Single replacements in a minibinder against a thioredoxin-dependent peroxiredoxin

Target, a thioredoxin-dependent peroxiredoxin from Verrucomicrobiota: MIRPSLQDKPMRKALPVGSRVPAALLLDSEGKEIELGQSLASGKTLLYFYPRAHTPFCTREACNLRDHGGELDRRGIRVIGISGDPPKRLASFRLRHDLPFLLLSDRGGVAARAFGLPVFLGLVARASFLIEDGIIVWRDLHPRVDAHAQDLLRMLEARRRLPRLPAEEAREAGGEKLPDRSSGQWPTDGSSS

Starting minibinder, 82 residues: DDEMMDEIYRMLMALAELKKRASGNKRLKREYKRRVRRVLRFMRRYLREIRNSDMSPEEKRERRDFVLDLIEQLEAELEQED

Computed backbone of the complex, before any changes:
């Protein structure tokens, strides 16, 4: 058993709900430049970070998001994945698993660090952010790879059933998934991953 | 379903955090290297477990190649001078 109980020091924290998406220049799987802040300035996007393409867990997570693409599309939600992999590995990952969404190459972990996520051995911590019109309105710092889409969809359904103001109220009412499963087993911000 | 791979991921993120805290601290740097060695032992055990499992040959190869790459990088961590 390994517990991430070693820190009380100030650590870089993942961007909170309410933050504007930072600028970052990334490459898509074809090697073309994408400016992340501009790409996310309008519309709804689930931006998810994953440690490495072609690994079992990252494959399960990507396929989970693919398989729920119809429900995400009906809500106007694009999916964009980010990892530190080079573009060619992302291209083969998309092709092998019929992934219909954009995968971006974050060499050196520039975008990951701008979002406050740990990067170690070229691996970014698994995390996801729902972004509406350039603003983070929800985040999950410990996504379940087999239920990633379902966890988001449950949150969105719960928000729809309550009286709603714009994204600000959603941030206050539960824009962050609680890390219950992290009772000593989950990575924390800048820790134990 | 691969619970050992999940544990490897958690161990790696714990190492990342400890490495940050160890900057400029010789006692924590020694602890970091001890933890790296423990993670390496767990990864090598994992390689033995998947070799003996009933996974398909392709699944075994993918996991083996991934973990071997991580082992190589962690071994380099033990050789760093701080």

The target site includes a hydrophobic loop bearing P118, F120, L121, L123 and A125, followed by R126, and a stretch that runs from loop residues P51, R52 and T55 into helical P56, F57 and R60. The binder meets this surface mainly through helices 1 and 3. All structures and effects described here come from computational prediction, and none is measured. Each round makes one replacement in the parent sequence, meaning the best design so far, and is judged against it.

1. D6E lengthens an acidic residue of binder helix 1 that rests against target F57. Relative to the parent sequence, the replacement is predicted to benefit binding. E6 keeps the F57 contact and forms a salt bridge with target R126, while the binder shifts and its D2 pairs with target R60. The extra methylene probably lets the carboxylate reach R126. D6E is carried forward.

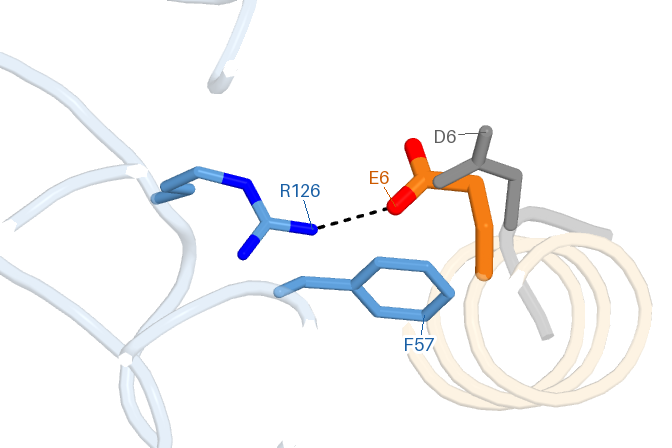
D6E with target F57 and R126, showing the old side chain in gray, the new one in orange and target residues in blue. Throughout, dashed lines are the polar contacts of just the one model drawn; the description keeps to bonds found in a majority of the models.

2. F66M replaces a ring on binder helix 3 that lies against target R52, T55 and L123. With F66M, the binder is expected to grip the target less well. M66 retains R52 and T55 but loses L123. The binder repositions, bringing its Y9 and M13 onto target L123 and M13 onto target P118, while its M5 leaves target P56. A flexible thioether probably fills this space less completely than a broad ring. F66 stays.

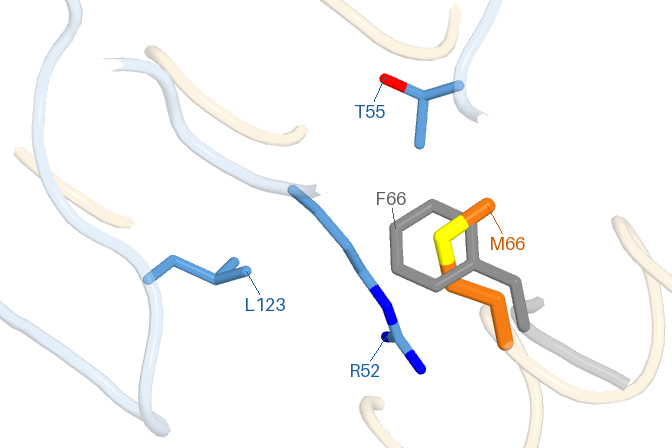
F66M with target R52, T55 and L123.

3. L74I moves the branch point of a binder helix 3 side chain that touches target F120 and L121. The replacement yields a looser binder in the prediction. I74 touches the same residues, and binder M13 even gains target P118 and L123, so the contacts do not explain the decline. Branching next to the backbone may suit the helix or the local packing less well. L74 is retained.

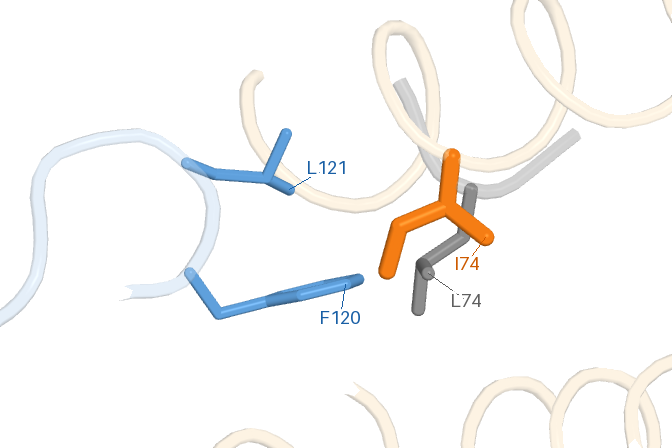
L74I with target F120 and L121, the old binder superimposed on the new pose.

4. L12K puts a positive charge on binder helix 1, where leucine sits against target F120. It is predicted to be strongly detrimental to binding. The variant cannot be placed reliably on the target, so its contacts are unknown. A plausible cause is the cost of stripping water from a charged amine beside the hydrophobic loop. The parent sequence is unchanged.

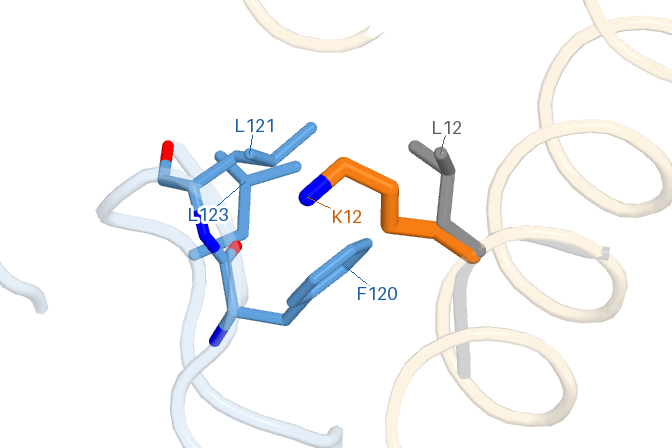
L12K superimposed on the parent pose, with target F120, L121 and L123.

5. L12Q exchanges the same binder leucine, next to target F120, for an uncharged amide. With L12Q, the modelled binder grips the target far worse. Again, no dependable bound arrangement emerges. Since glutamine and lysine both fare badly, the likely problem is polarity or the loss of leucine's shape, rather than charge alone. L12 stays.

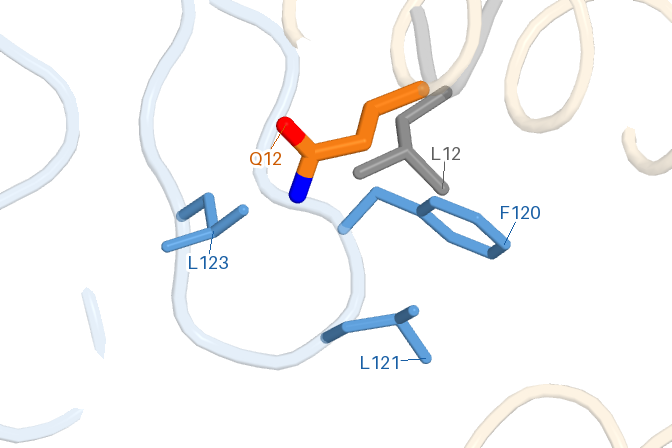
L12Q superimposed on the parent pose, with target F120, L121 and L123.

6. L70F enlarges a residue of binder helix 3 that contacts target L121 and L123. Applied to the parent sequence, it is expected to yield a much looser binder. The placement is too uncertain for new contacts to be read. Phenylalanine is still hydrophobic, which suggests that the rigid ring is too large or ill-shaped for the space beside the target leucines. L70 is kept.

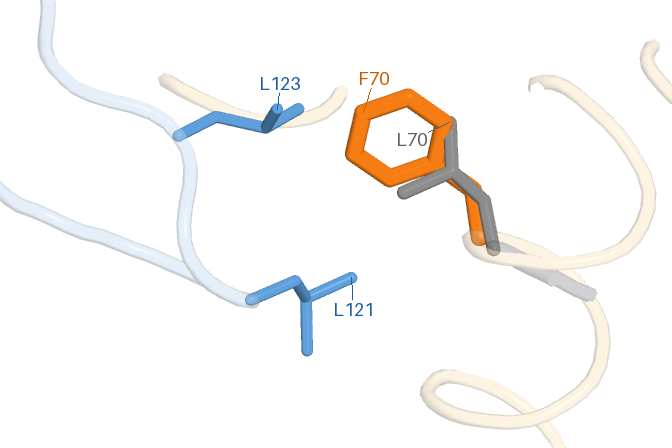
L70F superimposed on the parent pose, with target L121 and L123.

7. L15G removes a side chain of binder helix 1 that leans on target F120. The computed effect on binding is detrimental. G15 has no consistent contact with the target, and the binder moves so that its M5 meets target T55 and its M13 meets target P118. These gains apparently fail to offset the lost cover over F120, and glycine may also loosen the helix here. L15 remains.

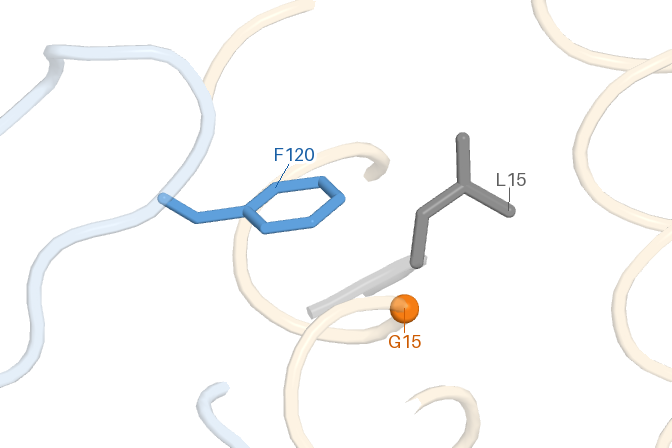
L15G with target F120.

8. M5F introduces a ring early in binder helix 1, where methionine touches target P56 and F57. With M5F, the binder is predicted to grip the target about the same. F5 keeps P56 and trades F57 for target T55, apparently an even exchange of packing. The replacement is not adopted.

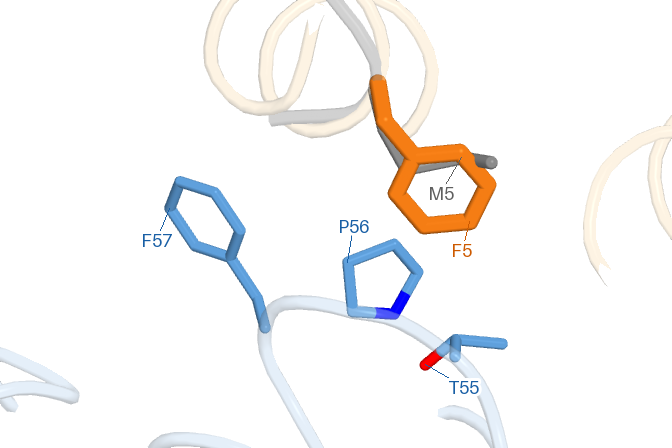
M5F with target T55, P56 and F57.

9. A16G deletes a methyl group on binder helix 1 that contacts target F120. The replacement is predicted to yield a tighter binder. G16 only grazes F120, and no new contact accounts for the improvement. One possibility is that the extra room lets F120 settle more comfortably among the surrounding binder leucines. A16G joins D6E in the parent sequence.

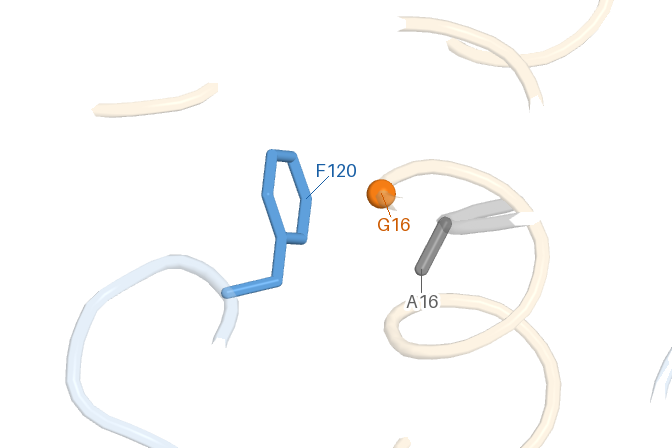
A16G with target F120.

10. L15I swaps binder L15, still in contact with target F120, for its isomer. Relative to the parent sequence, it is expected to be neutral for binding. The binder shifts, but I15 stays against F120. Taken with L15G, this suggests that the position needs hydrophobic bulk but tolerates some change of shape. The parent sequence keeps L15.

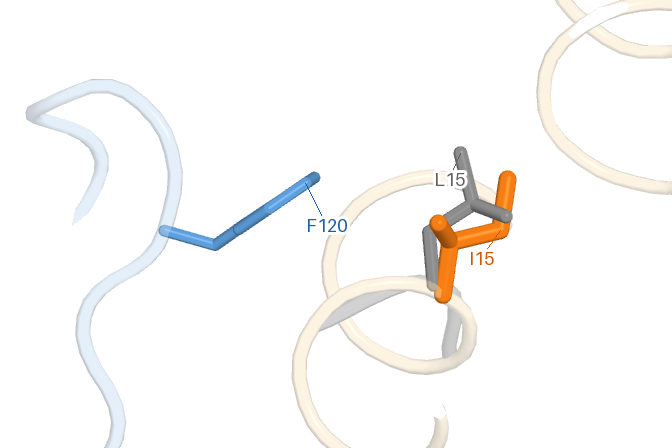
L15I with target F120, the old binder superimposed on the new pose.

11. F66L puts a branched aliphatic group in place of the binder ring that spans target R52, T55 and L123. With F66L, the predicted grip on the target weakens. L66 reaches only R52, although binder Y9 gains a hydrogen bond to target T55. As with methionine, a smaller nonaromatic side chain seems unable to bridge from R52 across to L123. F66 is retained.

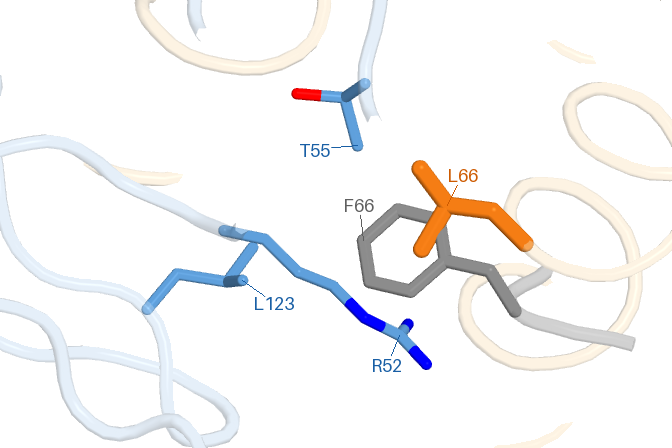
F66L with target R52, T55 and L123.

12. R63H shortens a basic residue of binder helix 3 that lies against target P56. In the model, it yields a looser binder. H63 still touches P56, but the pose changes and binder D2 and M5 both lose contact with that proline. Arginine may help maintain an orientation that seats the start of helix 1. R63 stays.

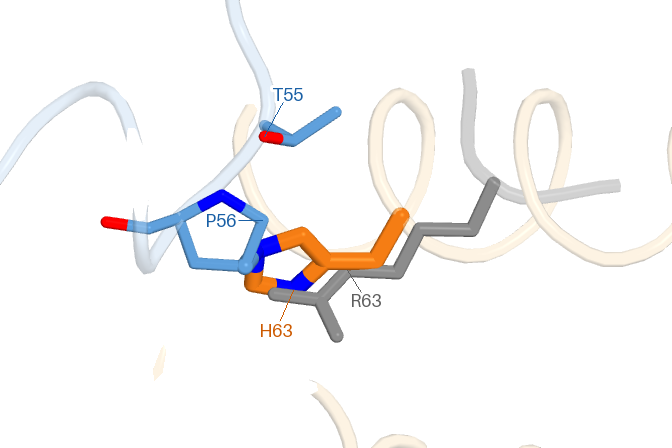
R63H with target T55 and P56.

13. E62N neutralizes a residue of binder helix 3 that forms a salt bridge with target R96 in the parent sequence. Its predicted effect on binding is neutral. N62 gives up the bridge and only brushes target H54. Elsewhere, binder D69 pairs with target R52, and binder F66 loses target L123. The original bridge may contribute little, or the new one may compensate. E62N is not carried forward.

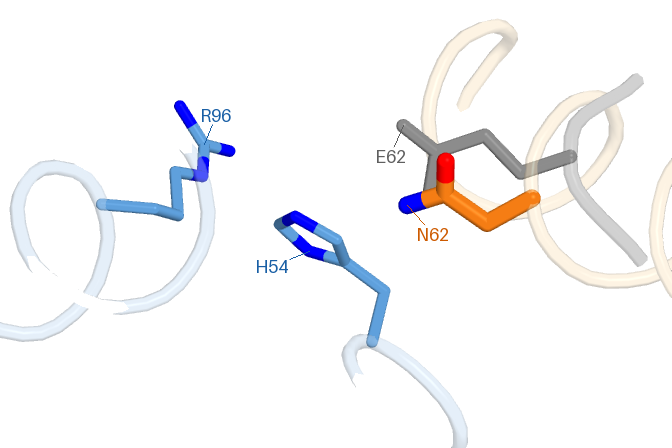
E62N with target H54 and R96.

14. Y9F removes the hydroxyl from a tyrosine of binder helix 1 that rests on target P51 and hydrogen-bonds to the backbone of target R126. With Y9F, the binder is expected to grip the target better. F9 loses the hydrogen bond, keeps P51 and adds contacts with target T55 and L123. Without a polar group to satisfy, the ring can probably sit more snugly between these target segments. Y9F enters the parent sequence.

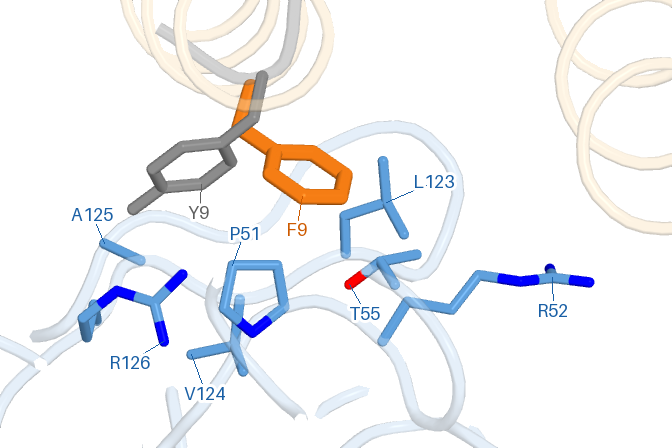
Y9F with target P51, R52, T55, L123, V124, A125 and R126.

15. R63W places an indole where the binder arginine meets target P56. The replacement is computed to yield a looser binder. W63 touches target T55 as well as P56, and the binder shifts. Its D2 gains a salt bridge with target R60, but its M5 leaves target P56 and its E62 parts from target R96. As with histidine, a ring here seems to disturb the seating of helix 1. R63 is kept.

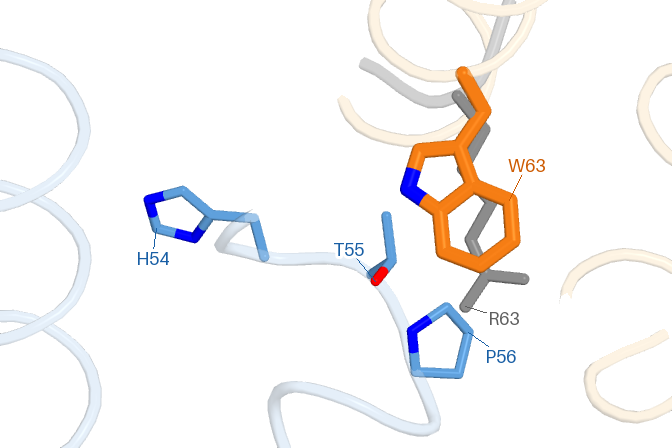
R63W with target H54, T55 and P56.

The best design overall carries D6E, A16G and Y9F. It is predicted to bind far better than the starting minibinder, and its interface is modelled with confidence.

Final sequence: DDEMMEEIFRMLMALGELKKRASGNKRLKREYKRRVRRVLRFMRRYLREIRNSDMSPEEKRERRDFVLDLIEQLEAELEQED

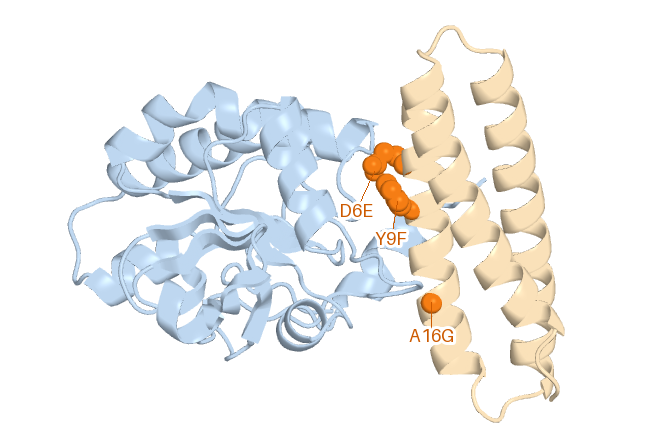
The whole final complex, with the target in pale blue, the binder in pale orange and side chains that differ from the start as orange spheres.

Against this target, the predictions favor a closely fitted aliphatic surface around the hydrophobic loop, with binder L12, L15 and L74 on target F120, and binder L70 on target L121 and L123. Leucine is preferred to the alternatives tried at binder positions 12, 70 and 74, whereas position 15 also accepts isoleucine and position 16 does better with glycine than alanine. Phenylalanine is favored at binder positions 9 and 66, where the rings link target L123 to target P51 and R52, respectively.

Near target P56 and F57, the predictions favor glutamate at binder position 6, long enough to reach target R126, and arginine at binder position 63. Binder position 5 accepts methionine or phenylalanine, and position 62 glutamate or asparagine. The largest predicted penalties come from polar or charged residues at binder position 12 and a bulky ring at 70. The predictions also argue against removing the binder side chain at 15, and against isoleucine at 74, smaller nonaromatic residues at 66 and rings at 63.